# Designing a minibinder for a KTSC domain-containing protein

How can a small protein grip a surface that is part exposed β-strand and part helix? The strand offers backbone hydrogen bonds, while the surrounding side chains mix charged, polar and nonpolar groups. That is the problem posed by this KTSC domain-containing protein from Solirubrobacter.

Target sequence: MTTSTHELAHRANDGISVTMSWDAVTDRVTVAVTDSKTDDAFEVVVAPGERAMDVFHHPYAYRAVREDRSGARLVQTT

Starting binder, 82 residues: PKLDYKKESDNRYRVIADLRSEEDGKIKRVFITITYVEDLGRYFAEVLIEGDDGNDYMSFWAKSLDYAKEQINYYLEENGLN

In silico complex, binder last:
Amino acid sequence: MTTSTHELAHRANDGISVTMSWDAVTDRVTVAVTDSKTDDAFEVVVAPGERAMDVFHHPYAYRAVREDRSGARLVQTT
Amino acid sequence: PKLDYKKESDNRYRVIADLRSEEDGKIKRVFITITYVEDLGRYFAEVLIEGDDGNDYMSFWAKSLDYAKEQINYYLEENGLN
């Protein structure tokens, strides 16, 4: 069970695919997004205190939160 | 939205409904299946929204029927369906 990943949720519309997966080894939940029209792709790890389905439904919002938390409040002045 | 779930068997619930989209005013046909997978003790939900300009699909695992229904309603509302 060292590489076991389980899909918890998936949705697709208009070239955008969102997949939520659970890694049984690390106990991590990730939400992966691909956009076939723009070739954009990203992944969000569900953080402690976050509801997994909220991240799944709003992956772009949580992507923005991650960017802000990386020091963007201080960076916005730079 | 207001959905009428039909129990098709001990382990399966279905909806087929025509819902009006608030986004474009068009009627979209929604297919929902919720299946209890006894070996896993979990529900598997699938939602297909058919439209003239494309389809929306979602599937997910849930621990209860009520939670599955709640998430389906949220998804439909996110797509502008009542």

All structures and reported effects on binding come from computation, with no experiment behind them.

The binder's fifth strand pairs with the target strand spanning E7 to N13, and its first helix meets the target around M53 to H58. Each trial mutates the parent sequence, the best design so far, and is compared with it.

## Trial 1

On the binder's pairing strand, D56 hydrogen-bonds to and rests against target N13, while M58 packs against target R11 and F56. Do D56P and M58R together improve affinity?

No, predicted affinity drops sharply, and no reliable pose emerges. Proline may distort the strand, and arginine may repel R11, but neither mutation can be blamed individually.

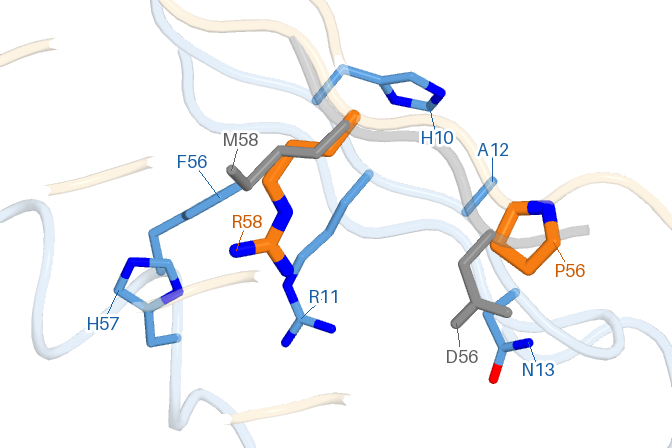
D56P and M58R overlaid on the parent's pose near target R11, N13 and F56, with old side chains gray, new ones orange and target residues blue. In every panel, a dashed line is a polar contact in that particular model; the discussion ignores those that don't recur across predictions.

## Trial 2

Binder S59 pairs backbone to backbone with target H10. Is S59D likely to be harmful to binding?

Yes, it is predicted to be harmful, and the binder's placement becomes uncertain. Aspartate is a poor strand former and may also bring its negative charge too near target E7.

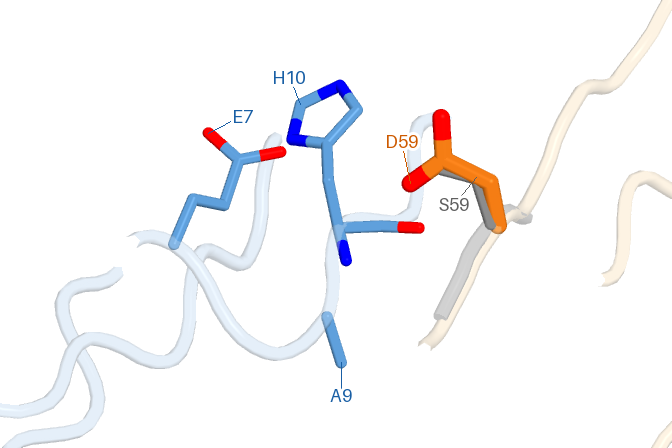
S59D overlaid on the parent's pose beside target E7, A9 and H10.

## Trial 3

Binder F60, next along the strand, rests on target A9. Does F60L damage binding?

It doesn't; modelled binding improves. Leucine keeps the A9 contact and adds no new partner, so perhaps a smaller nonpolar side chain simply fits better. F60L joins the parent sequence.

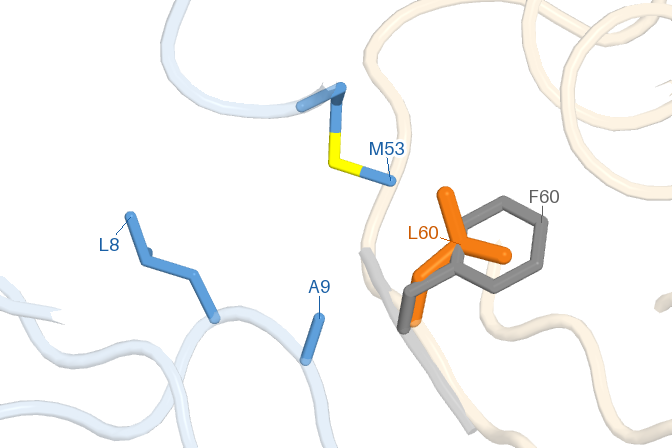
F60L with target L8, A9 and M53.

## Trial 4

Binder M58 lies against target R11 and F56. Can M58E raise affinity?

No, computed affinity falls steeply, and the complex has no dependable pose. Although glutamate could in principle pair with R11, this spot seems to need methionine's nonpolar packing against F56.

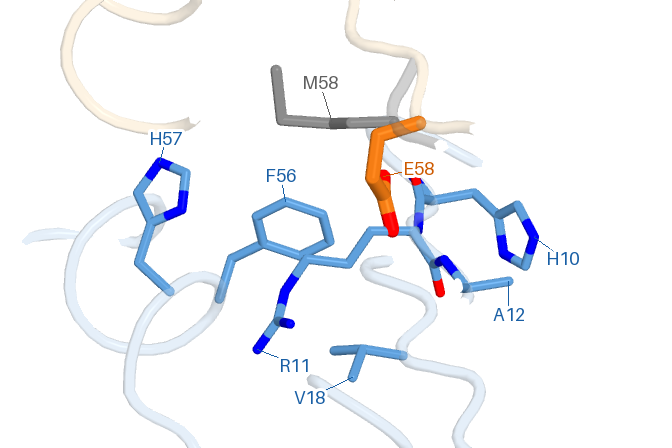
M58E overlaid on the parent's pose near target R11, F56 and H57.

## Trial 5

In the current parent, binder D56 touches target N13 without a hydrogen bond, and E78, on the binder's helix, hydrogen-bonds to target H58. Are D56N and E78L likely to hurt binding?

No, the pair is predicted to help greatly. N56 both touches and hydrogen-bonds to N13, while L78 trades the H58 bond for packing against target H57. An amide that can donate and accept hydrogen bonds plausibly suits N13, and leucine can cover a histidine ring. Their separate shares are unknown, and both are carried forward.

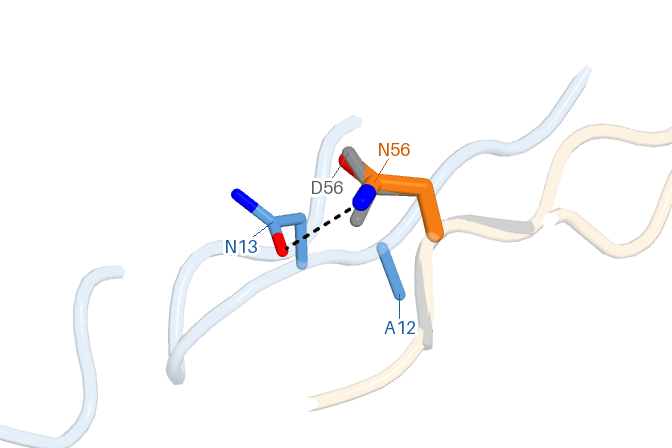
D56N beside target A12 and N13.

## Trial 6

Binder R20, on the second strand, makes no lasting contact with the target. Does R20V weaken binding?

It doesn't; predicted binding is stable. Valine also stays clear of the target, which probably explains the indifference. The parent keeps R20.

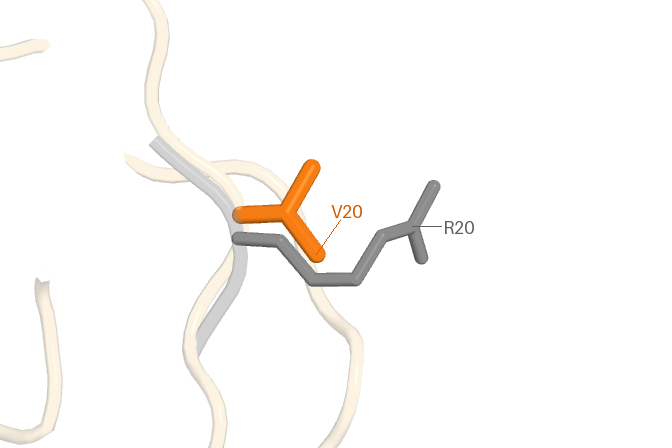
R20V, with no target residue close enough to draw.

## Trial 7

Binder A17, on the second strand, and K63, in a loop, both lack steady target contacts. Do A17Q and K63L improve affinity?

Yes, modelled affinity improves. Neither new side chain engages the target, so contacts do not explain the gain, and either mutation could be responsible. Both enter the parent sequence.

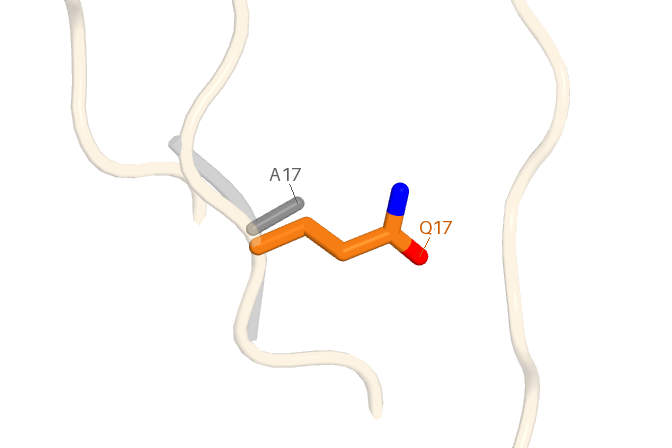
A17Q, with no target residue in drawing range.

## Trial 8

Binder N55, early in the pairing strand, forms a backbone hydrogen bond with target N13. Is N55T likely to be harmful?

No, it is likely neutral in the model. Threonine preserves that bond, which may make the side chain less important here, although neighbouring N56 loses its own hydrogen bond to N13. The parent is unchanged.

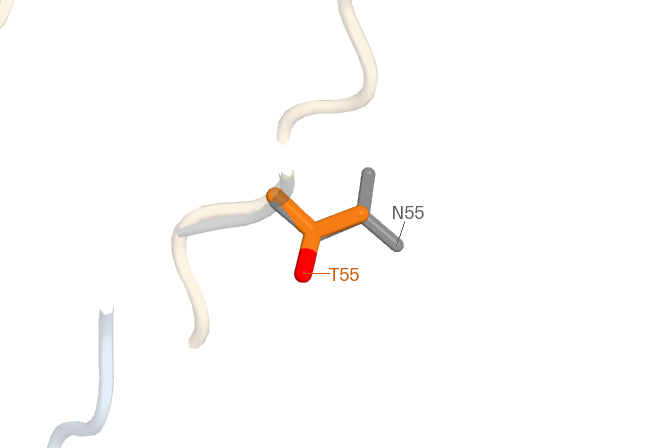
N55T, with no target residue near enough to show.

## Trial 9

Binder M58 still packs against target R11 and F56. Does M58Y damage binding?

It does; predicted binding suffers badly, with no trustworthy pose. Tyrosine offers nonpolar surface, but its rigid ring may not fit where methionine can bend. Together with the glutamate result, this suggests that both shape and polarity matter.

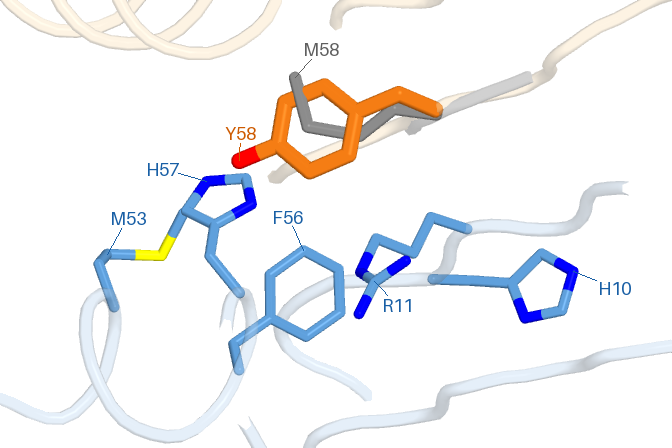
M58Y overlaid on the parent's pose near target R11, M53, F56 and H57.

## Trial 10

Y74 and L78, on the binder's helix, both lean on target H57. Do Y74W and L78E increase affinity?

No, computed affinity is about steady, though the contacts rearrange. W74 reaches target R11 as well as H57, while E78 has no lasting partner. Binder Q71 gains a hydrogen bond to H57, and binder Y75 leaves H57 to pack on R11 and hydrogen-bond to N13. Meanwhile, binder N56 loses its hydrogen bond to N13, and M58 loses target F56. Gains and losses may cancel, and neither mutation is kept.

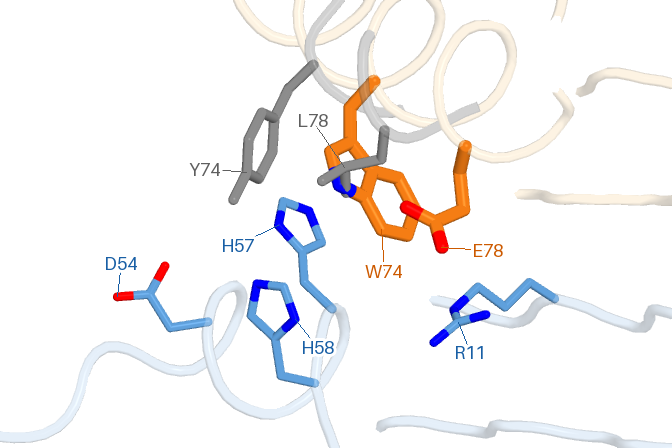
Y74W and L78E with target R11, D54, H57 and H58.

## Trial 11

Binder N55 and N56 both hydrogen-bond to target N13, and N56 also packs against it. Are N55K and N56T likely to harm binding?

Yes, the prediction is worse. T56 retains both interactions, but K55 loses the backbone bond and only grazes target A12 and N13. That loss may loosen this end of the strand, although the two mutations are not tested separately.

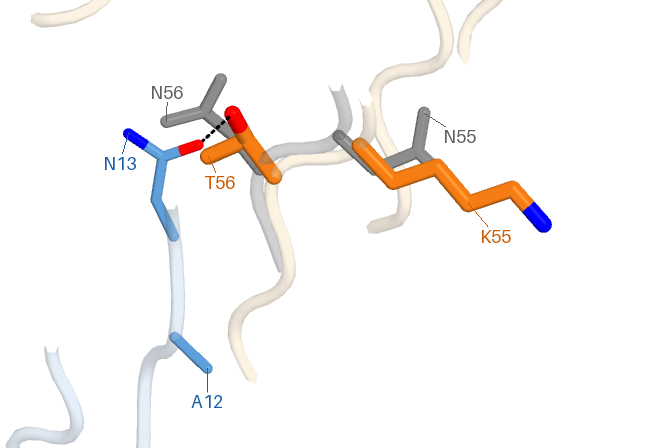
N55K and N56T beside target A12 and N13.

## Trial 12

Binder Y74 and L78 cover target H57 in the parent sequence. Do Y74R and L78M impair binding?

They do; modelled binding suffers greatly, and no convincing pose remains. Swapping an aromatic ring for a flexible, charged chain may spoil the packing on H57, though methionine could also contribute.

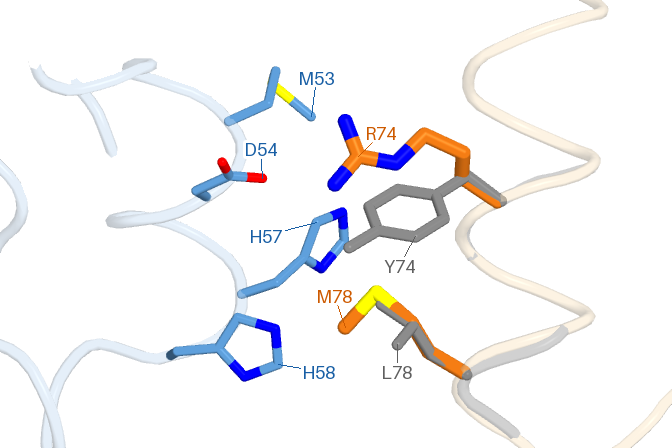
Y74R and L78M overlaid on the parent's pose near target D54, H57 and H58.

## Trial 13

Binder N56 touches and hydrogen-bonds to target N13, while L78 rests on target H57. Do N56M and L78H improve affinity?

No, predicted affinity drops a long way. M56 still touches N13 but loses the hydrogen bond, and H78 makes no steady contact. Trial 10 tolerates similar losses, but it also gains contacts, so the lack of compensation may matter here.

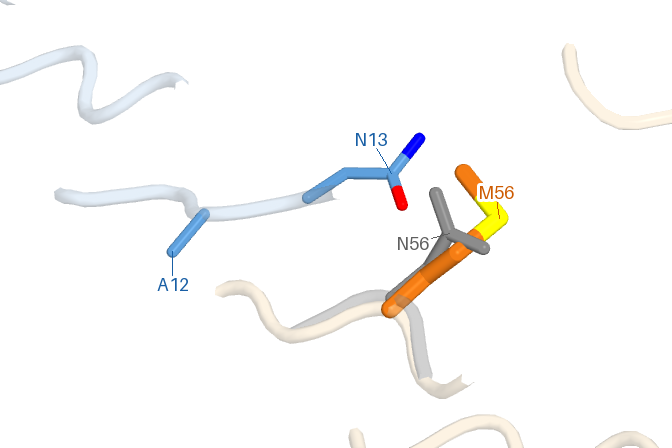
N56M beside target A12 and N13.

## Trial 14

Binder N55 makes its backbone bond with target N13, and Y74 packs against target H57. Are N55K and Y74K likely to be harmful?

Yes, they are predicted to be very harmful, leaving the pose unresolved. N55K also features in the setback of trial 11, and lysine at 74 removes the ring against H57, so both are plausible causes.

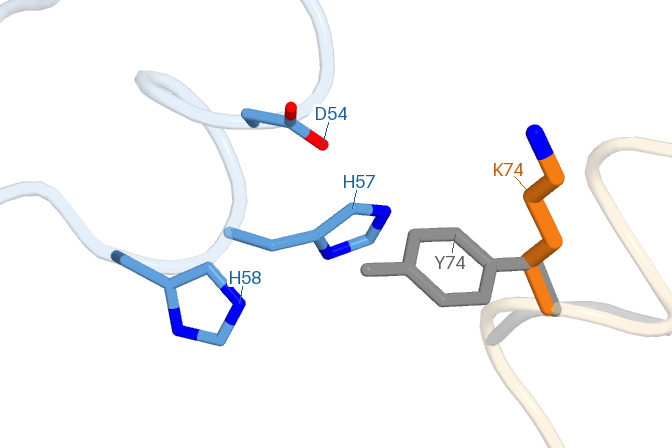
Y74K overlaid on the parent's pose near target D54, H57 and H58.

## Trial 15

On the binder's helix, Q71 touches target M53 and L78 touches target H57. Do Q71R and L78Y damage binding?

They do; computed binding is far poorer, and the model cannot place the binder reliably. Both side chains grow, which may crowd the target helix, and arginine brings a charge near nonpolar M53.

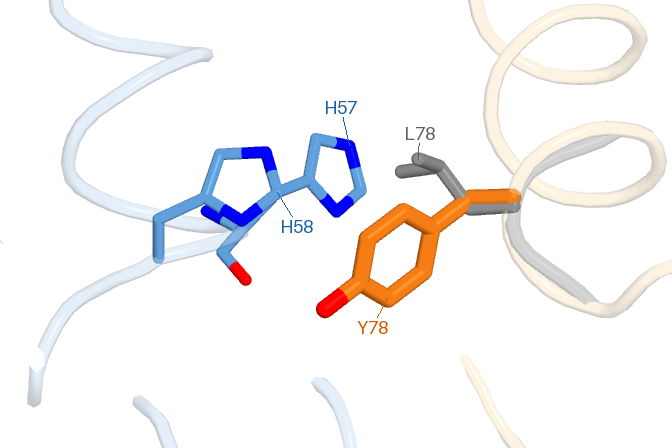
L78Y overlaid on the parent's pose beside target H57 and H58.

## Trial 16

Binder N55 and N56 hold target N13 through hydrogen bonds. Do N55Y and N56I strengthen binding?

No, expected affinity falls heavily, with no credible pose. Isoleucine's side chain cannot hydrogen-bond, and tyrosine adds bulk, so the pair probably suits this polar spot poorly.

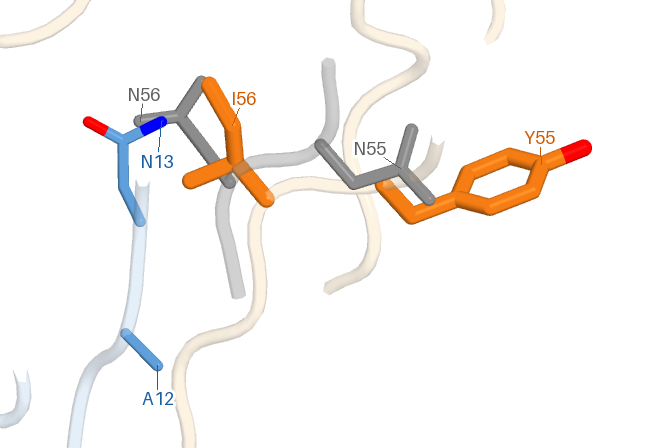
N55Y and N56I overlaid on the parent's pose beside target A12 and N13.

## What this target wants from a binder

The best design comes from trial 7 and carries A17Q, D56N, F60L, K63L and E78L. It has a confidently modelled interface and is predicted to bind far better than the starting sequence.

Final sequence: PKLDYKKESDNRYRVIQDLRSEEDGKIKRVFITITYVEDLGRYFAEVLIEGDDGNNYMSLWALSLDYAKEQINYYLELNGLN

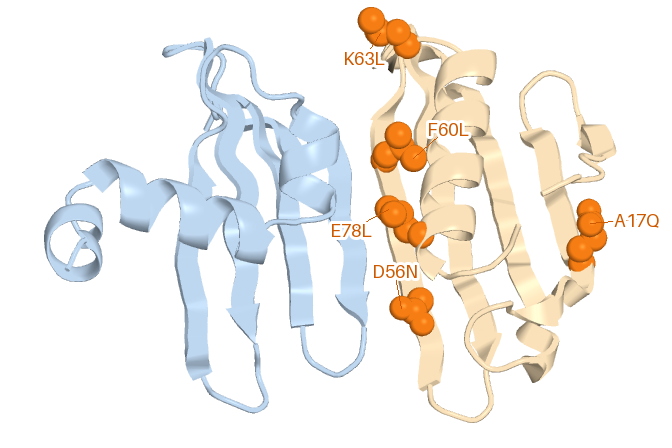
The final complex, with the target pale blue, the binder pale orange and side chains that differ from the start as orange spheres.

The predictions favor a binder strand whose Y57, S59 and W61 pair through their backbones with target A12, H10 and L8. Along it, they favor flexible, nonpolar methionine at 58 against target R11 and F56, and leucine over phenylalanine at 60 against target A9. Target N13 appears best served by small polar residues: asparagine or threonine at binder position 55 and asparagine at 56.

On the binder's helix, the favored arrangement puts Q71 against target M53 and surrounds target H57 with aromatic Y74 and Y75 and nonpolar L78. Tryptophan at 74 with glutamate at 78 does about as well. Away from the interface, Q17 and L63 are favored as a pair, for unclear reasons.

The clearest predicted liabilities are glutamate or tyrosine at 58 and aspartate at 59. The evidence comes only from paired mutations for avoiding lysine or tyrosine at 55, proline or large nonpolar residues at 56, arginine at 58 or 71, positive charge at 74, and methionine, histidine or tyrosine at 78.